# Exploring a minibinder interface on antibiotic biosynthesis monooxygenase

The target is antibiotic biosynthesis monooxygenase from Rhodobacterales.

Target sequence: MIELTGELICYGPEADTVRQYLPDHVALTRAESGCILFDVQPVGGGIWTVHEQFEDRATFEAHQARTQASPWGQATAGILRRYDVREVEPPPEEQPMPEHVHEPPPDPAM

Starting binder sequence: ESAEERAKRYYRMFQRNFRFGLRYNKGRSFDSLVETYLEQFREEIEALGVKNAEEVINRFEEYLERLR

This is the structural model for those sequences.
């Protein structure tokens, strides 16, 4: 599994560029095959934290290629990035989405 | 990938997003983090157009509350 962690560090109008292009970039990245985690959060001062996990190097590299060619990648190319990329062990198992239990009558309380 | 398969994948993905958020945003309250990640999850699930969106979103909120 490939993990990227770091910060996107904006100066001046660069933060406005990030706000404009980030929503589509996030949605497209989460939709990519092999995307396990994608979390980008503003922390103030024109800084965003970035956390990504991809299944393998091939899916991570496909993401990087799509990103570089995207409107996001072109508009933000000059913005300072402080990223660390590592190969990591697979994460702990998540809780699977619960299956609907078919019980008459169903309990709507939740 | 069908919308239903994507919803299951996003359900797992947002559990990871939230656990990362807990570790790296120690200055934020638990309630504030739940609000942030639940709204992001709701937006993604609603955009998929799945029939059981509200049930999925409610189950995710229950998951987050168990981590309190």
């Amino acid at each position: 599994m490939i993990e990227l962690t770091g910060e996107l560090i904006c100066y001046g109008p660069e933060a406005d560029t990030v706000r404009q292009y980030l929503p589509d970039h996030v949605a497209l990245t989460r939709a990519e095959s092999g995307c396990i985690l994608f979390d980008v959060q503003p922390v103030g001062g024109g800084i965003w934290t970035v956390h990504e996990q991809f299944e393998d190097r091939a899916t991570f590299e496909a993401h990087q290629a799509r990103t570089q060619a995207s409107p996001w990648g072109q508009a933000t190319a000059g913005i300072l990035r402080r990223y660390d990329v590592r190969e990591v062990e697979p994460p702990p198992e998540e809780q699977p989405m619960p299956e609907h239990v078919h019980e008459p009558p169903p309990d709507p309380a939740m | 990938e069908s919308a239903e398969e994507r919803a299951k994948r996003y359900y797992r993905m947002f559990q990871r997003n939230f656990r990362f958020g807990l570790r790296y945003n120690k200055g934020r309250s638990f309630d504030s983090l739940v609000e942030t990640y639940l709204e992001q999850f709701r937006e993604e699930i609603e955009a998929l157009g799945v029939k059981n969106a509200e049930e999925v979103i409610n189950r995710f909120e229950e998951y987050l509350e168990r981590l309190r």

Every structure and every verdict on binding here comes from computation, not from experiment.

## Around the target's Asp39

Does p.Gln40Glu retain, exceed or fall short of the starting design's predicted binding? Gln40, on the binder's helix 2, hydrogen bonds to the target's Gln41.

It exceeds it and becomes the running best. Glu40 keeps that bond and adds a salt bridge to the target's Arg30, which probably outweighs having the target's negative Asp39 nearby.

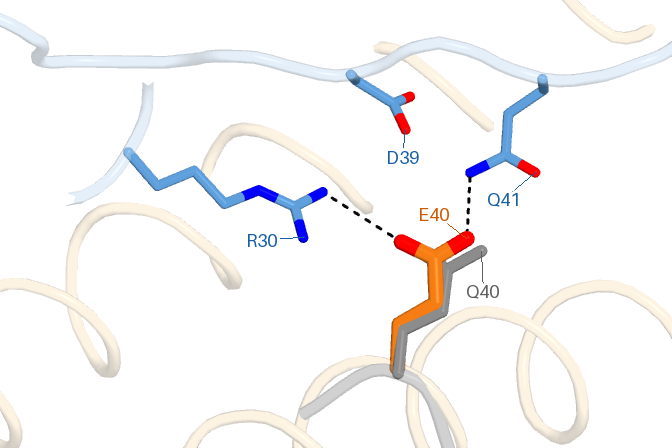
The p.Gln40Glu substitution beside target Arg30, Asp39 and Gln41, with the old side chain gray, the new one orange and target residues blue. Here and below, any dashes link polar atoms that lie close in one sampled model; the description keeps to bonds found in a majority of the models.

Is binding impaired by p.Phe20Tyr? In the running best, Phe20 on the binder's helix 1 rests against the target's Glu3 and Leu37.

No, predicted binding is preserved, and the running best stays as it is. Tyr20 lies against the target's His51 instead, apparently an even trade.

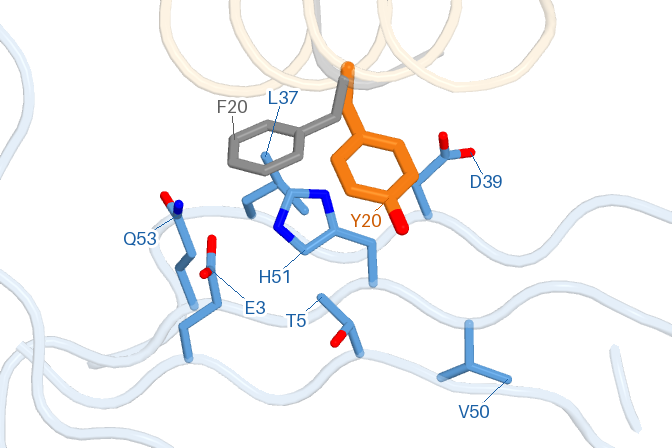
The p.Phe20Tyr substitution with target residues including Glu3, Leu37 and His51.

Do p.Arg16Val and p.Arg19Gly together impair binding? The binder's Arg16 lies across the target's Ile36, Leu37, Pro91 and Glu94, forming a salt bridge with the last. Its Arg19 has no consistent contact.

Yes, predicted binding is severely impaired, and the binder cannot be placed reliably. Valine has little reach and glycine tends to loosen helices, so either could be responsible.

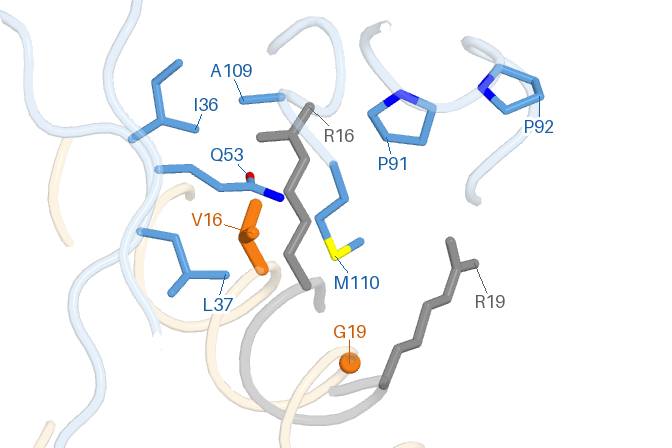
The p.Arg16Val and p.Arg19Gly substitutions with target residues including Ile36, Leu37 and Pro91.

How does a design with p.Thr36Tyr and p.Asn52Asp compare with the running best? The binder's Thr36 only grazes the target's Gln41, and its loop residue Asn52 grazes the target's His100.

Its predicted binding falls short. Tyr36 settles against Gln41, while Asp52 finds no lasting partner. The binder's Arg28 and Tyr37 gain hydrogen bonds to Gln41, but its Glu40 loses one. That reshuffle may be unfavorable, though the effect of Asp52 cannot be separated out.

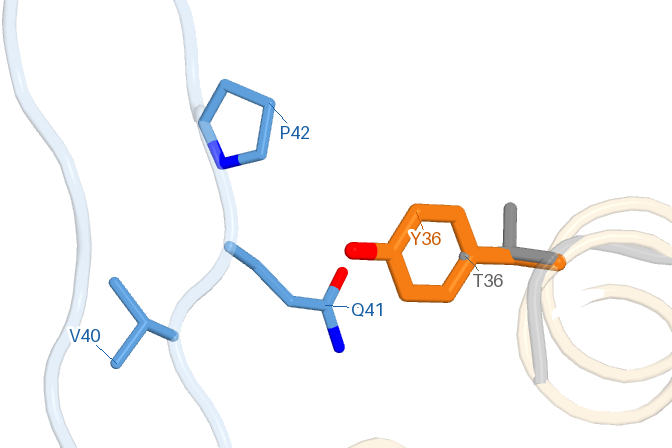
The p.Thr36Tyr substitution beside target Val40, Gln41 and Pro42.

Is binding impaired by p.Asn17Met with p.Glu40Phe? The binder's Asn17 hydrogen bonds to the backbone of the target's Phe38 and touches Asp39. Its Glu40 engages the target's Arg30 and Gln41.

Yes, it is predicted to be badly impaired. Met17 meets the target's Arg30, Leu37 and Asp39, while Phe40 merely leans on Gln41. The binder shifts, costing its Arg6 and Arg9 contacts around the target's Ala31 and Cys35. The missing salt bridge at position 40 is a plausible contributor.

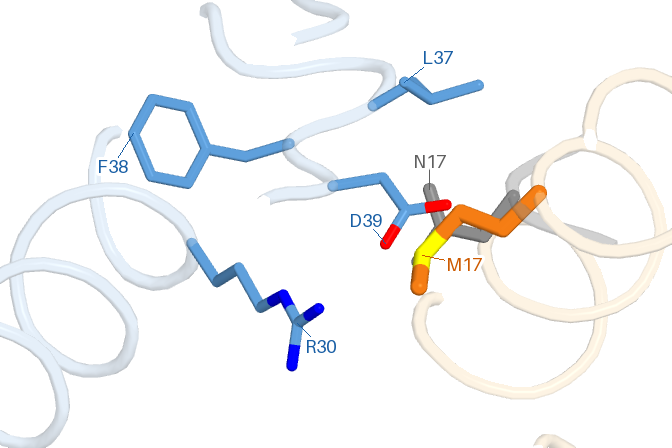
The p.Asn17Met substitution beside target Arg30, Leu37, Phe38 and Asp39.

Does p.Glu40Gln combined with p.Arg66Ser impair binding? The first replaces the binder's acid facing target Arg30 and Gln41. The second replaces an arginine on helix 3 with no regular target contact.

Yes, the predicted loss is large. Gln40 still bonds to Gln41 but cannot form the salt bridge, and Ser66 stays clear of the target. This fits the first design's preference for a charge at position 40, although Ser66 may share the blame.

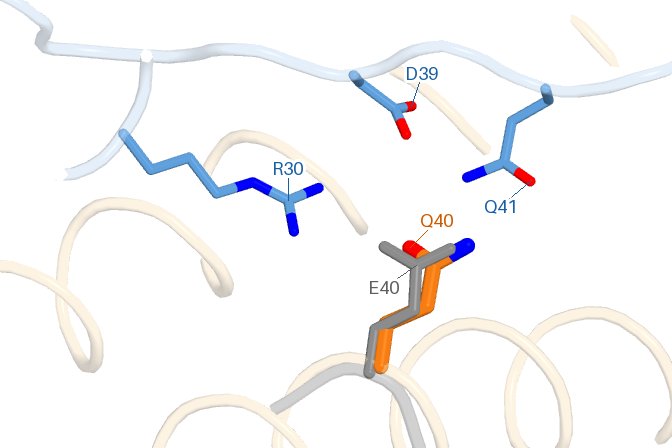
The p.Glu40Gln substitution beside target Arg30, Asp39 and Gln41.

Where does p.Asn17Met with p.Leu33Lys stand against the running best? The binder's Asn17 contacts the target's Phe38 backbone and Asp39, while its Leu33 has no stable contact.

It exceeds it in predicted binding, and both substitutions carry forward. Met17 spreads over the target's Leu37, Phe38 and Asp39, and the binder's Met13 now reaches Leu37 too. Lys33 remains off the interface. The added nonpolar packing may compensate for lost contacts, including the binder's Arg16 salt bridge to target Glu94 and its Phe20 contact with Leu37. Neither substitution is tested alone, so they share the credit.

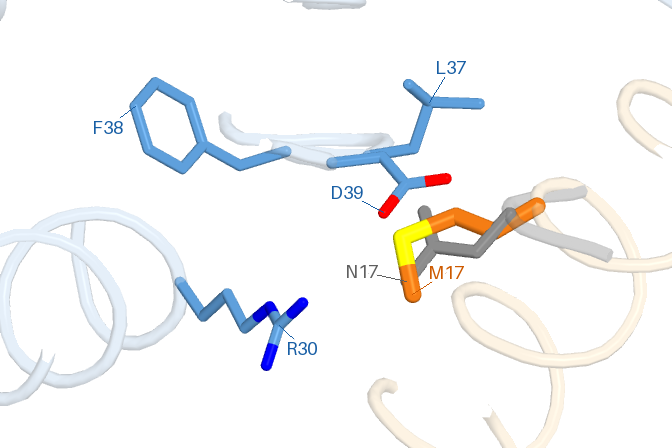
The p.Asn17Met substitution with target Arg30, Leu37, Phe38 and Asp39.

## Helix 1, from the target's Ala31 to its Gln53

Is binding impaired by p.Arg6Tyr and p.Arg9Tyr? The binder's Arg6 rests on the target's Ala31, and its Arg9 hydrogen bonds to the backbone of the target's Arg30 and Cys35.

Yes, drastically in the prediction, which yields no trustworthy arrangement. Arginine can donate hydrogen bonds to several backbone carbonyls at once, a job tyrosine probably cannot take over. The ring at position 6 may also interfere.

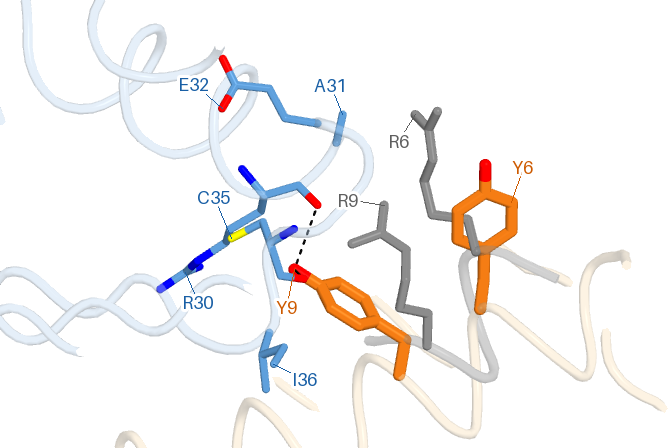
The p.Arg6Tyr and p.Arg9Tyr substitutions with target residues including Arg30, Ala31 and Cys35.

Does p.Phe20Tyr paired with p.Arg66Ser impair binding? The binder's Phe20 now sits against the target's His51, and its Arg66 just brushes the target's Gln95.

No, it improves predicted binding, and this becomes the running best. The binder repositions, with Tyr20 contacting the target's Leu37 and His51 and hydrogen bonding to Gln53. Ser66 has no consistent contact. The new bond is an appealing explanation, but Tyr20 alone was neutral earlier, so the gain may depend on Ser66 or on the substitutions adopted in between.

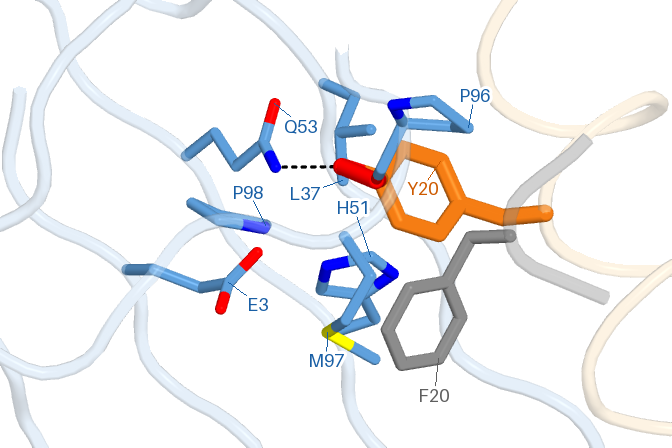
The p.Phe20Tyr substitution with target residues including Leu37, His51 and Gln53.

Does p.Arg16Met retain, exceed or fall short of the running best's binding? The binder's Arg16 now covers the target's Ile36 and Leu37 and hydrogen bonds to Gln53.

It retains it in the prediction, and is not adopted. In a shifted pose, Met16 touches only Ile36, and the binder's Met13 leaves the target's Cys35. Arginine's charge and hydrogen bond seem dispensable here.

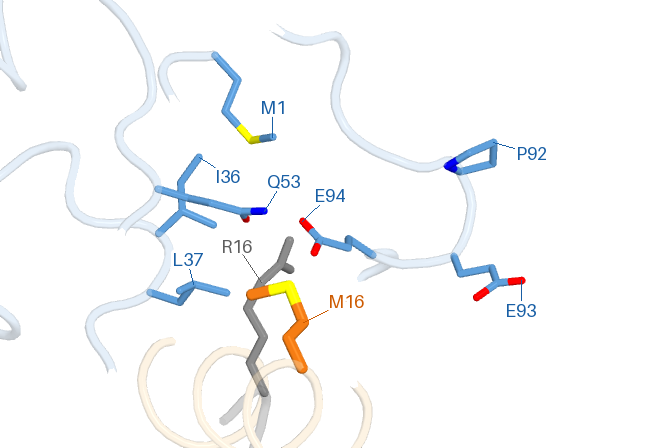
The p.Arg16Met substitution with target residues including Ile36, Leu37 and Gln53.

Is binding impaired by p.Arg16Thr with p.Tyr24Phe? Again the binder gives up the arginine contacting target Ile36, Leu37 and Gln53, along with a tyrosine that has no regular contact.

No, predicted binding is preserved, leaving the running best unchanged. Thr16 touches Leu37 and Phe24 stays off the target. The pose moves, and the binder's Met13 again loses the target's Cys35. Even a short side chain can apparently serve at position 16.

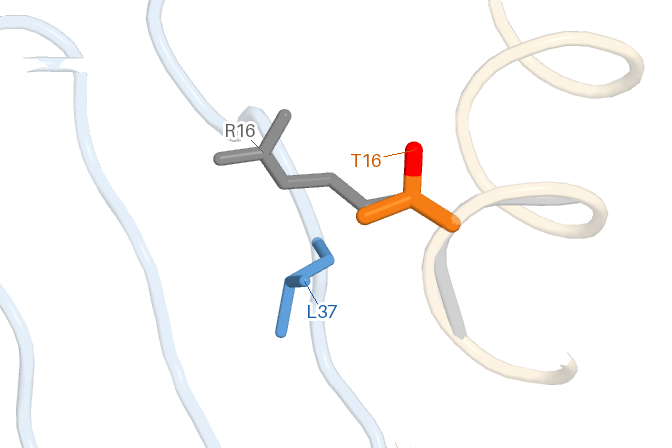
The p.Arg16Thr substitution beside target Leu37, with the old binder laid onto the new pose.

## Around the target's Arg30 and Cys35

Do p.Phe14Tyr and p.Arg16Asn impair binding? The binder's Phe14 lies against the target's Arg30, and its Arg16 meets the target's Ile36, Leu37 and Gln53.

Yes, predicted binding drops sharply. Tyr14 hydrogen bonds to Arg30 instead of packing against it, and Asn16 only skims the target's Leu37, Pro91 and Glu94. The binder shifts and picks up contacts with Pro96 and Met97 in the target's tail. These seem poor compensation for the packing lost at both positions.

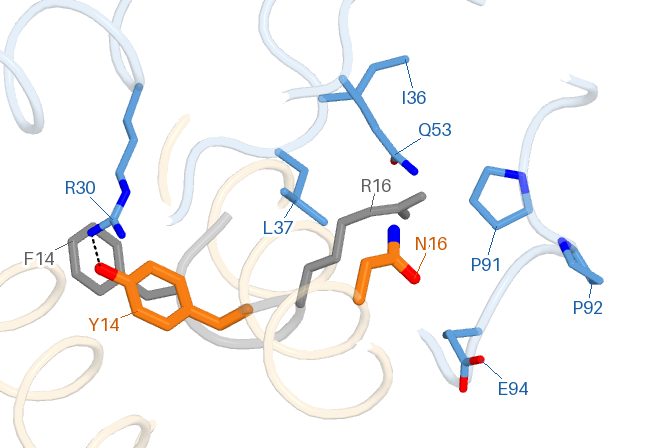
The p.Phe14Tyr and p.Arg16Asn substitutions with target residues including Arg30, Ile36 and Leu37.

How does p.Phe14Tyr with p.Glu40Asp measure up to the running best? Both old binder residues contact the target's Arg30, Phe14 by packing and Glu40 by a salt bridge. Glu40 also bonds to the target's Gln41.

It is predicted to fall short. Tyr14 both touches and hydrogen bonds to Arg30, but Asp40 hardly reaches it. The pose shifts, the tail contacts reappear, and the binder's Glu44 loses its own salt bridge to Arg30. Aspartate may simply be too short, though Tyr14 is common to this setback and the previous one.

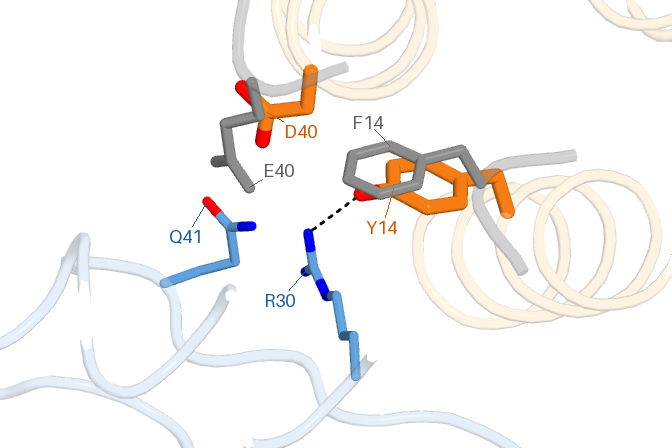
The p.Phe14Tyr and p.Glu40Asp substitutions beside target Arg30 and Gln41.

Is binding impaired by p.Met13Ile and p.Arg16Phe? The binder's Met13 nestles among the target's Arg30, Cys35, Ile36 and Leu37, while its Arg16 contacts the last two and Gln53.

Yes, the predicted damage is severe, with no dependable binding pose. Branched isoleucine may fit poorly where methionine lay, or a rigid ring may crowd position 16.

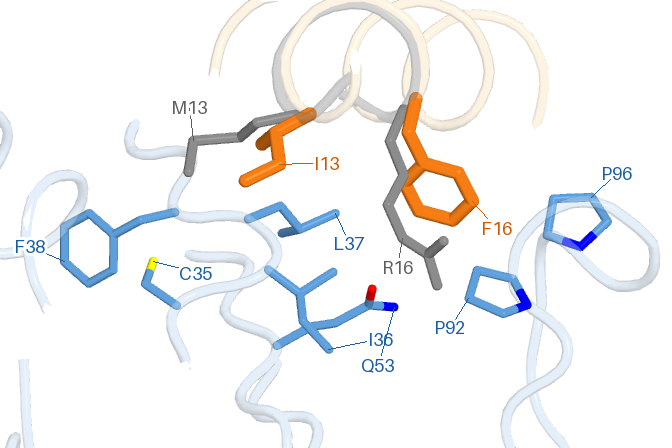
The p.Met13Ile and p.Arg16Phe substitutions near target Cys35, Ile36 and Leu37, with the variant laid onto the earlier design's pose.

Does p.Met13Leu alone impair binding? It replaces the same binder methionine, cradled by the target's Arg30, Cys35, Ile36 and Leu37.

Yes, predicted binding is greatly impaired. Leu13 keeps only Arg30 and Ile36. The binder shifts, and despite some new contacts elsewhere, its Arg6 and Tyr10 lose the target's Ala31 and its Arg9 loses Cys35. Hydrophobicity alone seems insufficient: this site probably needs methionine's long, flexible, unbranched shape.

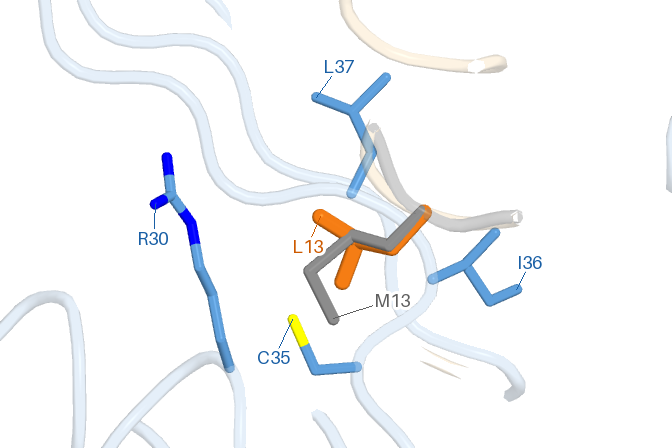
The p.Met13Leu substitution beside target Arg30, Cys35, Ile36 and Leu37, with the old binder laid onto the new pose.

Does p.Arg9Gln match, beat or trail the running best? The binder's Arg9 hydrogen bonds to the backbone of the target's Arg30, Ala31 and Cys35.

It trails in predicted binding. Gln9 holds only Cys35, and as the binder shifts and gains tail contacts, its Tyr10 loses the bond to Ala31. A shorter, neutral amide probably cannot span these carbonyls as arginine does.

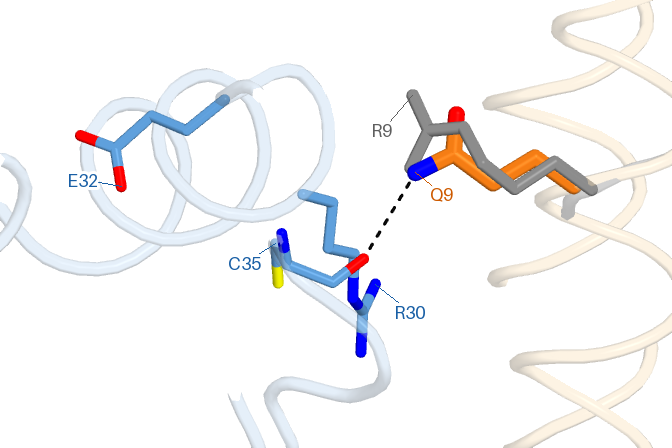
The p.Arg9Gln substitution beside target Arg30, Glu32 and Cys35, with the old binder laid onto the new pose.

Is binding impaired by p.Glu44Gln? Glu44, on the binder's helix 2, forms a salt bridge with the target's Arg30.

No, it is predicted to be preserved, and the running best stands. Gln44 hydrogen bonds to Arg30 instead. With a shift in pose, the binder's Met17 also reaches Arg30 and its Arg16 pairs with the target's Glu94. A neutral partner may suffice here while Glu40 supplies the charge.

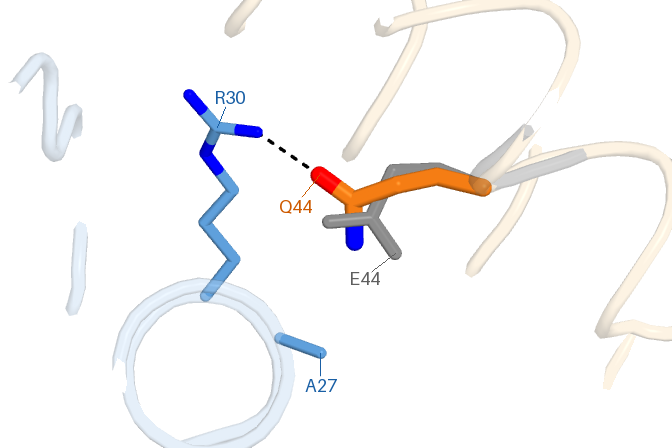
The p.Glu44Gln substitution beside target Ala27 and Arg30, with the old binder laid onto the new pose.

Do p.Tyr24Ile and p.Tyr37Pro impair binding? The binder's Tyr24 has no lasting target contact, whereas its Tyr37 rests on the target's Asp39 and hydrogen bonds to it.

Yes, predicted binding falls steeply, and no convincing complex emerges. Proline cannot make that side-chain bond and is likely to distort helix 2, although Ile24 may contribute too.

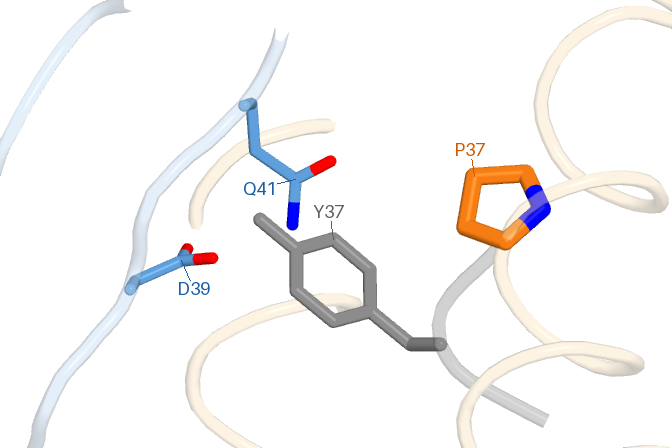
The p.Tyr37Pro substitution beside target Asp39 and Gln41, with the variant laid onto the earlier design's pose.

## The whole interface

The best design overall carries p.Asn17Met, p.Phe20Tyr, p.Leu33Lys, p.Gln40Glu and p.Arg66Ser. Its interface is modelled with confidence, and its predicted binding is far better than the starting design's.

Final binder sequence: ESAEERAKRYYRMFQRMFRYGLRYNKGRSFDSKVETYLEEFREEIEALGVKNAEEVINRFEEYLESLR

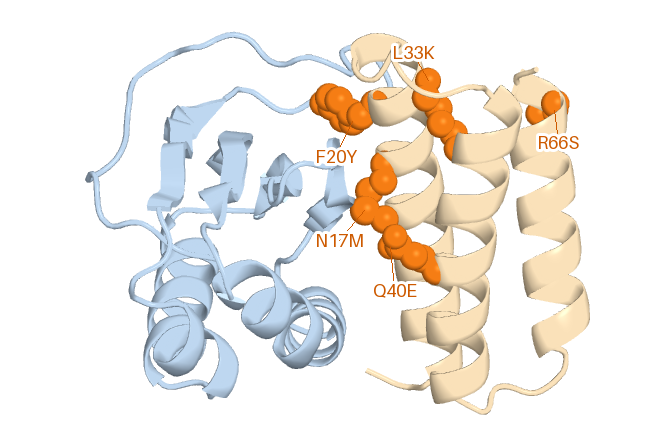
The final complex, with the target pale blue, the binder pale orange and side chains that differ from the start shown as orange spheres.

The predictions favor a binder that surrounds the target's Arg30 and covers the stretch from Cys35 to Gln41. Single substitutions give the clearest support to binder Arg9 for bonding to the target backbone, Met13 for fitting between target Arg30 and Leu37, and Glu40 for reaching target Arg30 and Gln41.

Evidence from paired substitutions also favors binder Met17 over target Leu37 to Asp39, Tyr20 beside target His51 and Gln53, Phe14 against target Arg30, and Tyr37 at target Asp39. The binder's Arg6 and Tyr10 complete the hold around the target's Ala31. There is more freedom at binder position 16, which accepts methionine or threonine, and at 44, which accepts glutamine.

The predictions argue against branching at binder position 13, replacing the arginine at 9, shortening or neutralizing the acid at 40, and putting proline in helix 2. Contacts with the target's tail look optional: the best design has no steady ones, and several designs that gain them are predicted to bind worse.